Biochemist: A phenylalanine sits among charged side chains on one helix of our target, a HEAT repeat domain-containing protein from Streptomyces.

The target sequence is: MEYQKPELVTAEKAAVIFGSGQPREISETLIAASLNLQDREWVEKWLIHFTSHPDSDVRRAAALALGHLARLHRQVSREAVEAVRRLRDDQSLAGAAADALEDVEIFTREP

The starting minibinder, 71 residues long, is: HPYNYTGGVTIEDVGEALKRGAPRYLERKVRAHPIPGMSEEERVARFESLYAEFERTGDPTAILEFFRQLQ

In silico complex, binder last:
Amino acid sequence: MEYQKPELVTAEKAAVIFGSGQPREISETLIAASLNLQDREWVEKWLIHFTSHPDSDVRRAAALALGHLARLHRQVSREAVEAVRRLRDDQSLAGAAADALEDVEIFTREP
Amino acid sequence: HPYNYTGGVTIEDVGEALKRGAPRYLERKVRAHPIPGMSEEERVARFESLYAEFERTGDPTAILEFFRQLQ
Repeated sequence: MEYQKPELVTAEKAAVIFGSGQPREISETLIAASLNLQDREWVEKWLIHFTSHPDSDVRRAAALALGHLARLHRQVSREAVEAVRRLRDDQSLAGAAADALEDVEIFTREP
Repeated sequence: HPYNYTGGVTIEDVGEALKRGAPRYLERKVRAHPIPGMSEEERVARFESLYAEFERTGDPTAILEFFRQLQ
């Protein structure tokens, strides 16, 4: 199985990109942060913020980030779940949102 | 795109999904990660067969080996 390693990101660099980056940079950085940063709650605050972004690819990245946090940390906040749940209303995002919410159900319960 | 937004899949994640009985998660990963020379339809069919065998026997060996081939 090949693991595609996302580019390492620091919280400091990520925050700069989140504040001023283009939608693609924000999307890529949010995914990298969800996979690489240890501070789950910090990443959650950003993904929640980005569920309201005007660019649909940014909103899609926020949904995917939730799934990654659930899988890697086995815990996500209710607020983050509700933010992604609202994305189901957009047909273009409903699949990504549903996938992320399934990951939450799978990975945040006791085996 | 050199990295898609779905992230990677590790054998540890696959093992946990097998333990939890999560075939839809596993199928998503099979669809997202190619095996050279095998179409998506072939990968999914192979996965379905291996998952059914795993459910019947409890032996994850063959299905784990299949997941090691995903790119």

Structural biologist: The structures and binding effects are all predicted, not measured, and may be mistaken. Each mutant is compared with the parent sequence, meaning the best design so far.

Biochemist: The binder's loop residue Gly8 grazes target Tyr3. Does Gly8 to Glu leave binding intact?

Structural biologist: Yes, predicted binding is essentially untouched. Glu8 forms a salt bridge with target Lys5, but the binder shifts and its Arg20 leaves target Pro111, perhaps offsetting the gain. Ties and losses are not carried forward.

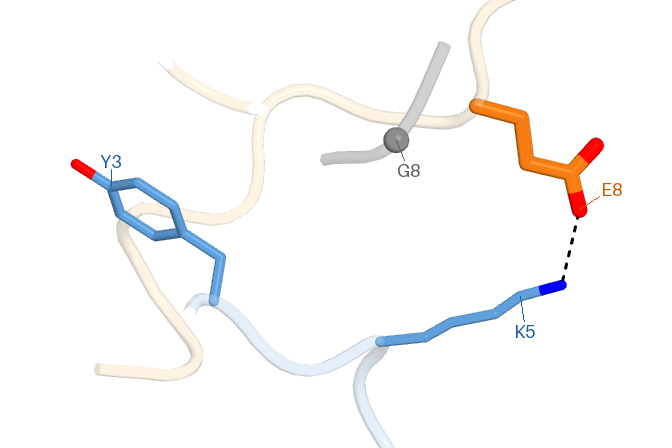
Gly8 to Glu beside target Tyr3 and Lys5, with the old residue gray, the new one orange and the target's residues blue. These views use one predicted model apiece and draw its polar contacts as dashes; the description keeps to bonds found in a majority of the models.

Biochemist: Asn4, in the same loop, brushes target Gln4. Does Asn4 to Asp reduce the binder's hold?

Structural biologist: No, the modelled hold is unaffected. Asp4 finds no lasting partner, and the neighboring binder tyrosines rearrange their contacts without apparent benefit.

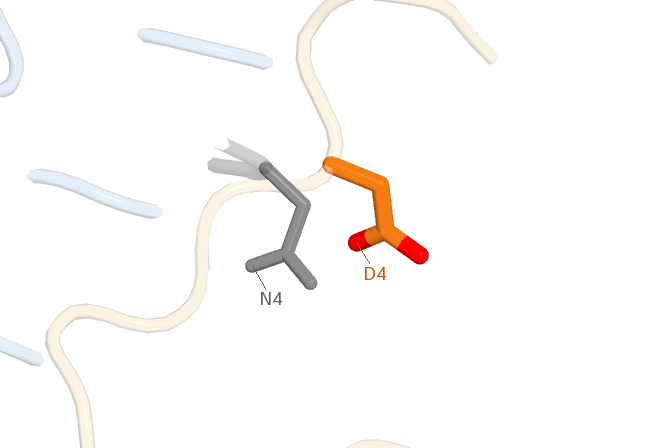
Asn4 to Asp, with no target residue close enough to draw.

Biochemist: Binder Thr6 lightly touches target His68. How does Thr6 to Pro, combined with Asn4 to Asp, stack up against the parent sequence?

Structural biologist: Roughly level in the predictions. Neither new residue makes steady contact. The binder shifts, and its Tyr5 gains target Lys5 but loses other packing and its backbone hydrogen bond to His68.

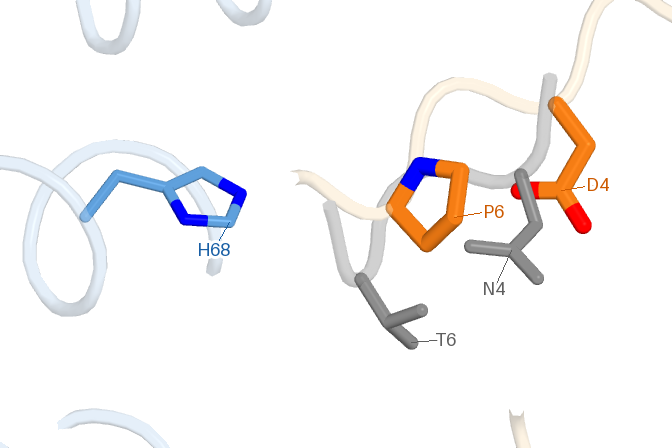
Thr6 to Pro and Asn4 to Asp, with target His68.

Biochemist: Gln69, on binder helix 4, has no stable target contact. Can the Gln69 to His mutant out-bind the parent sequence?

Structural biologist: No, it is predicted to tie. Histidine doesn't engage the target either, which probably explains the indifference.

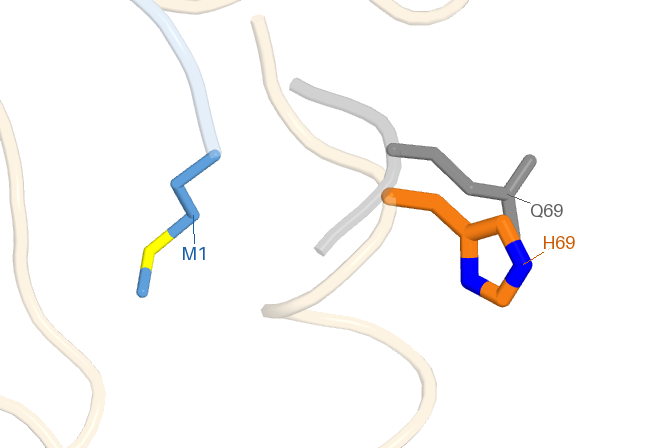
Gln69 to His, with target Met1.

Biochemist: Binder loop residue Thr10 just reaches target Met1. Up, down or flat: how does Thr10 to Leu affect binding?

Structural biologist: Flat, as computed. The binder shifts, but leucine only skims target Arg71, apparently burying too little surface to help.

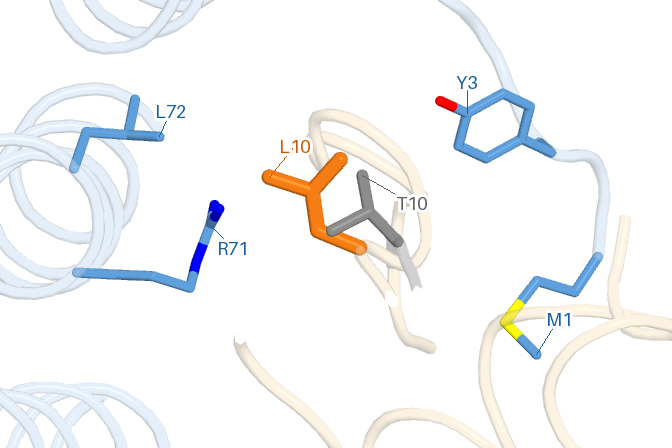
Thr10 to Leu, with target Met1, Tyr3, Arg71 and Leu72.

Biochemist: Tyr25, on binder helix 2, rests against that phenylalanine, target Phe107. Does Tyr25 to Asp leave binding intact?

Structural biologist: No, it severely impairs predicted binding, and no reliable bound arrangement emerges. The likely cost is losing aromatic packing while bringing a negative charge near target Glu102 and Asp103.

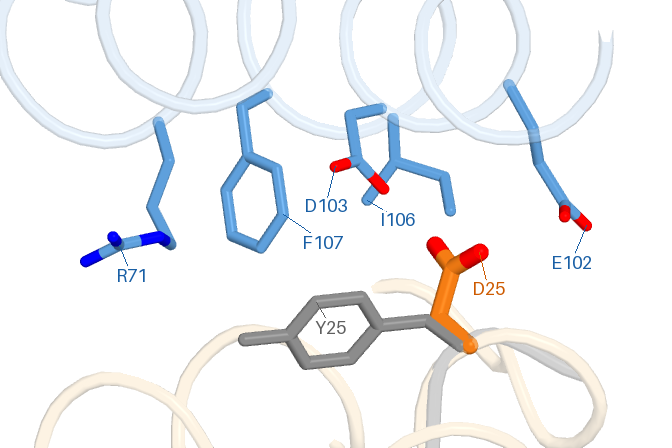
Tyr25 to Asp laid onto the parent's pose, with target Glu102, Asp103, Ile106 and Phe107.

Biochemist: Asp13 on binder helix 1 forms a salt bridge with target Arg71, as Arg24 on helix 2 does with target Glu102. Do Asp13 to Tyr and Arg24 to Lys together reduce the hold?

Structural biologist: Yes, the predicted hold is reduced, and the binder's placement becomes uncertain. Lysine keeps its position's charge while tyrosine doesn't, so I suspect position 13, but the pair cannot settle that.

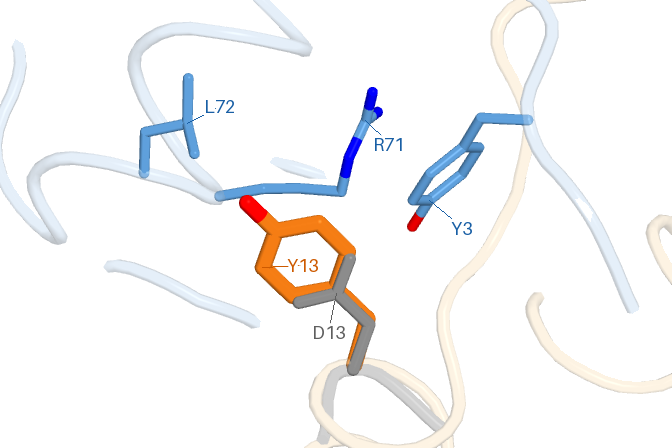
Asp13 to Tyr, with target Tyr3, Arg71 and Leu72.

Biochemist: Arg20, on binder helix 1, lies against target Ile106, Phe107, Arg109 and Pro111, hydrogen bonding to the backbone there, with target Arg74 nearby. How does Arg20 to Lys stack up?

Structural biologist: Ahead on predicted binding, so it joins the parent sequence. Lys20 keeps the hydrogen bond to Ile106's backbone but no longer crowds the positive Arg74 and Arg109. Less repulsion plausibly outweighs the lost packing. Binder Glu12 also takes over the Arg74 salt bridge from binder Glu16.

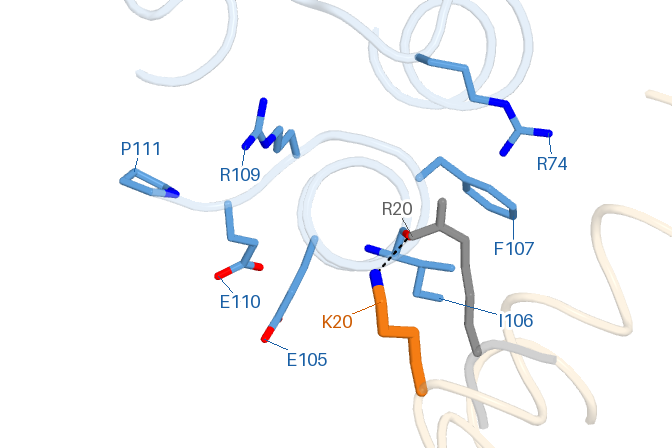
Arg20 to Lys, with target Arg74, Ile106, Phe107, Arg109 and Pro111.

Biochemist: Binder loop residue Ala22 touches target Ile106, and Tyr25 now lies against target Asp103, Ile106 and Phe107. Can Ala22 to Ser with Tyr25 to Trp out-bind the parent sequence?

Structural biologist: No, it is predicted to fall short. Ser22 still touches Ile106, while Trp25 meets target Glu102, Ile106 and Phe107 and hydrogen bonds to Asp103. But the binder shifts, costing contacts at its Tyr5 and Glu12. The larger ring may displace it, though serine could contribute.

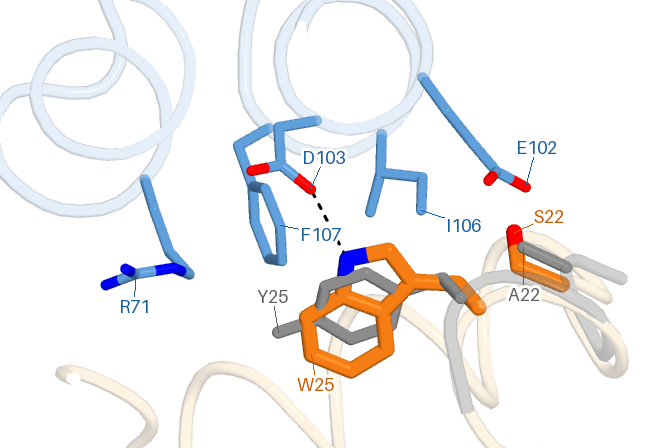
Tyr25 to Trp and Ala22 to Ser, with target Glu102, Asp103, Ile106 and Phe107.

Biochemist: Glu16, on binder helix 1, leans on target Phe107. Up, down or flat for Glu16 to Ile?

Structural biologist: Up, by prediction, and the replacement is kept. Ile16 touches the same ring. With the glutamate's salt bridge already gone, a hydrophobic side chain probably suits that surface better than a charge that prefers water.

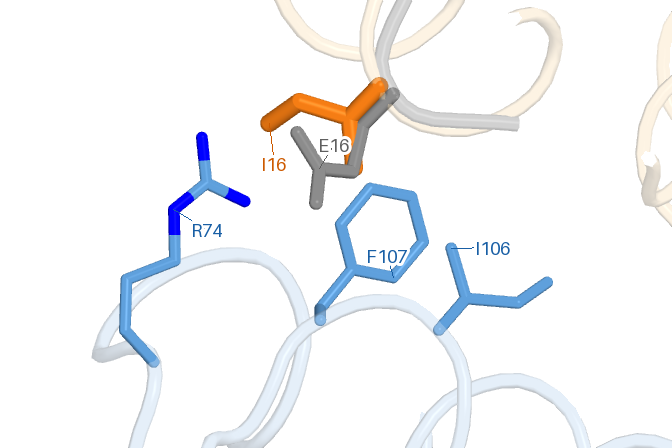
Glu16 to Ile, with target Arg74, Ile106 and Phe107.

Biochemist: Binder Asp13 now pairs with target Arg71 and Arg74 and touches Phe107, while Leu70, in the binder's tail, has no steady partner. Does Asp13 to Val with Leu70 to Lys leave binding intact?

Structural biologist: No, modelled binding is badly impaired, with no dependable placement. Valine cannot form those salt bridges, which is the likelier cause, although neither replacement appears alone.

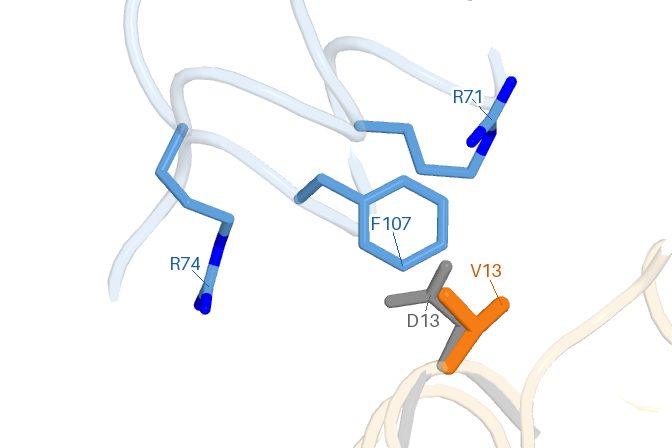
Asp13 to Val, with target Arg71, Arg74 and Phe107.

Biochemist: His33, in a binder loop, makes no lasting target contact. Does His33 to Phe loosen the hold?

Structural biologist: No, the expected hold is unaffected. The ring only grazes target Tyr3, seemingly too little to matter, and binder Lys20 loses its hydrogen bond to target Ile106 without evident cost.

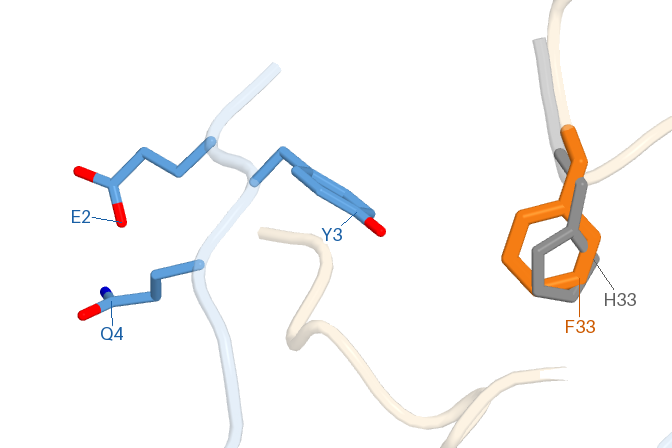
His33 to Phe, with target Glu2, Tyr3 and Gln4.

Biochemist: Arg28, on binder helix 2, forms salt bridges with target Asp99, Glu102 and Asp103 and hydrogen bonds to Asp99's backbone. How does Arg28 to Glu compare with the parent sequence?

Structural biologist: Far behind it in predicted binding. Glu28 faces the like charges of Asp99 and Glu102, the binder shifts, and its Tyr25 loses Asp103. Attraction to this acidic patch has presumably become repulsion.

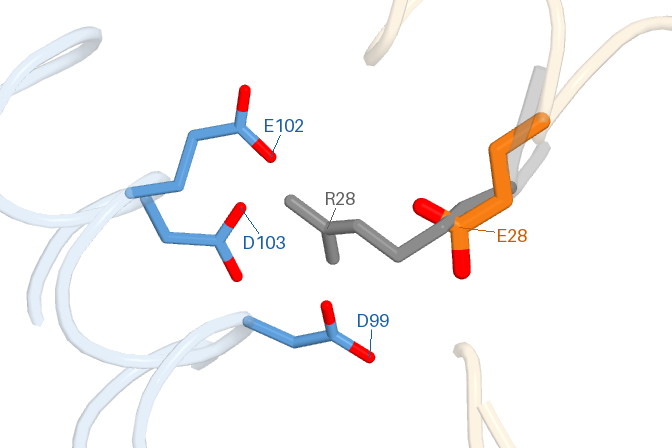
Arg28 to Glu, with target Asp99, Glu102 and Asp103.

Biochemist: Binder Thr6 now brushes target His68 and Arg71, and Gly8 also skims Arg71. Can Thr6 to Pro with Gly8 to Glu out-bind the parent sequence?

Structural biologist: Yes, the predictions say it can, and both are carried forward. Pro6 sits against target Tyr3 and Glu8 pairs with target Lys5. Binder Pro2 gains a backbone hydrogen bond with target Gln4, and binder Asn4 reaches target Leu64. Proline may stiffen the loop in a shape that suits the salt bridge. Each replacement appears in an earlier tie, so the gain may need the pairing or the changed parent.

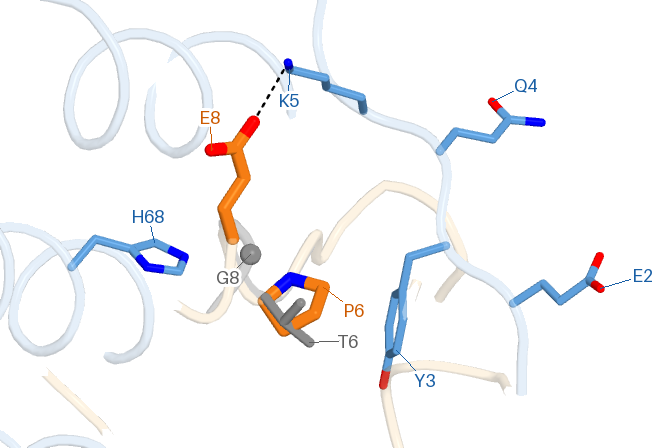
Thr6 to Pro and Gly8 to Glu, with target Tyr3, Gln4, Lys5 and His68.

Biochemist: Binder Tyr5 now nestles against target Lys5, Pro6 and Leu35, with a backbone hydrogen bond to His68. Tyr25 still covers target Asp103, Ile106 and Phe107. Up, down or flat for Tyr5 to Met with Tyr25 to Asp?

Structural biologist: Sharply down, as modelled, with no trustworthy complex. Tyr25 to Asp is very damaging alone in the starting design, so this says little about methionine.

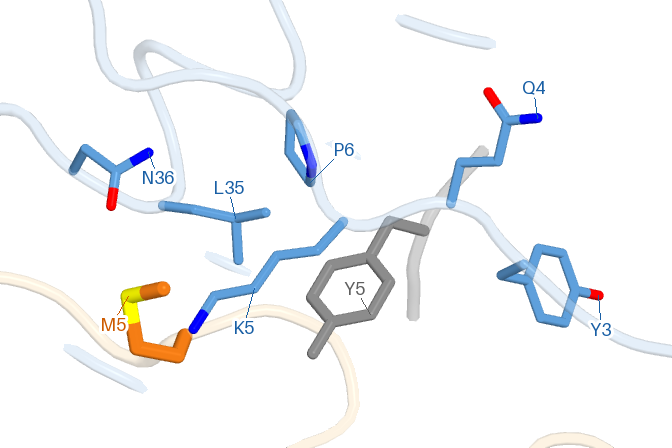
Tyr5 to Met laid onto the parent's pose, with target Lys5, Pro6 and Leu35.

Biochemist: With binder Asn4 now against target Leu64, does Asn4 to Asp leave binding intact?

Structural biologist: Yes, computed binding is again essentially untouched. Asp4 trades that packing for a salt bridge with target Arg60, apparently an even exchange.

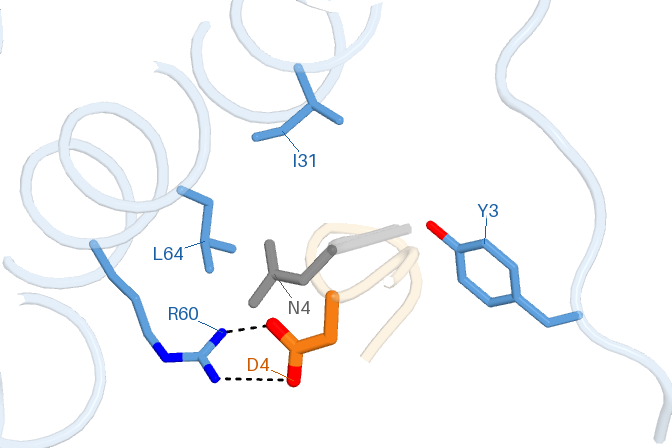
Asn4 to Asp, with target Tyr3, Ile31, Arg60 and Leu64.

Biochemist: Lys29, on binder helix 2, has no consistent target partner. Does Lys29 to Gln weaken the hold?

Structural biologist: No, the predicted hold is unchanged. Glutamine finds no partner either, so this charge seems dispensable, unlike that of neighboring Arg28.

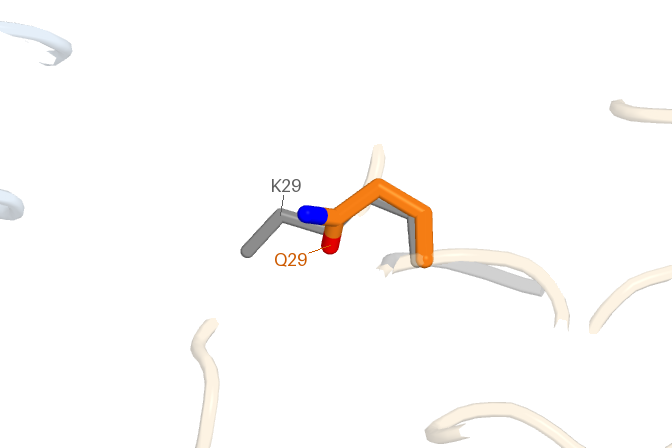
Lys29 to Gln, with no target residue near enough to show.

Biochemist: Binder Tyr5 lies by target Pro6 and Leu35, and Arg28 on the acidic patch. How does Tyr5 to Phe with Arg28 to His stack up?

Structural biologist: Far behind the parent sequence, by prediction. Neither new residue keeps steady contact, and binder Pro2, Pro6 and Glu8 lose interactions too. Histidine is shorter than arginine and mostly neutral, so probably a poor partner for the acids, but either replacement could contribute.

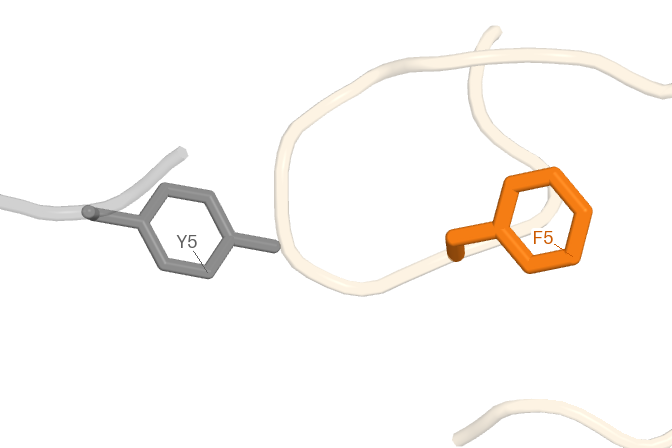
Tyr5 to Phe, with the old binder laid onto the new pose and no target residue close enough to draw.

Biochemist: Glu40, on binder helix 3, has no steady target contact. Can Glu40 to His, with the same Tyr5 to Phe, out-bind the parent sequence?

Structural biologist: No, it is predicted to fall far short. His40 stays unengaged. Phe5 keeps the backbone hydrogen bond to target His68 and still touches target Pro6, but exchanges Lys5 and Leu35 for Gln4, Glu28 and Ile31. Binder Pro2, Asn4 and Lys20 lose contacts. The tyrosine hydroxyl may help seat the loop, though the contacts don't show how, and the charge change at position 40 could matter.

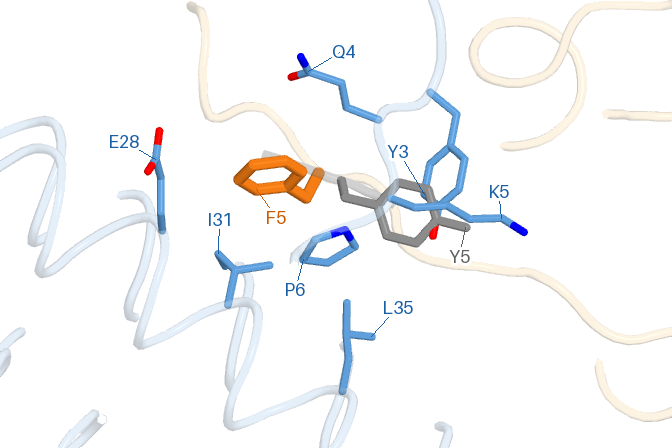
Tyr5 to Phe, with target Gln4, Lys5, Pro6, Glu28, Ile31 and Leu35.

Biochemist: Which design comes out best overall?

Structural biologist: The one carrying Thr6 to Pro, Gly8 to Glu, Glu16 to Ile and Arg20 to Lys. Its predicted binding is far better than the starting design's, and its interface is modelled with confidence.

Its sequence is: HPYNYPGEVTIEDVGIALKKGAPRYLERKVRAHPIPGMSEEERVARFESLYAEFERTGDPTAILEFFRQLQ

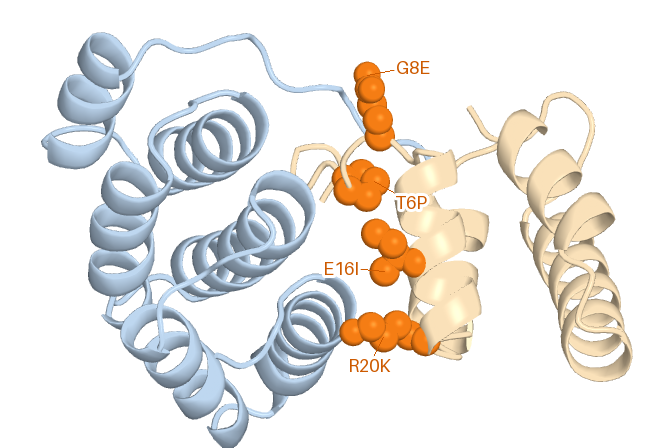
The whole final complex, with the target pale blue, the binder pale orange and side chains that differ from the start as orange spheres.

Biochemist: What does this target want from a binder?

Structural biologist: The predictions favor hydrophobic packing on target Phe107, flanked by complementary charges. Binder Ile16 and Tyr25 supply the packing. On one side, binder Arg28, supported by Arg24, meets the target's acidic patch of Asp99, Glu102 and Asp103. On the other, binder Asp13 and Glu12 meet the basic patch of Arg71 and Arg74. At binder position 20, lysine is favored over arginine, probably because it reaches the target backbone without crowding positive charges. In the binder's opening loop, the preference is for Tyr5 with Pro6 and Glu8 together, lying along the target's N-terminal segment.

The predictions argue against an acid at binder position 25 or 28. Less certainly, since the evidence comes from paired replacements, they discourage removing the charge at 13, enlarging the ring at 25 or replacing Tyr5. The replacements at binder positions 4, 10, 29, 33 and 69 offer no expected gain, even where one adds a salt bridge.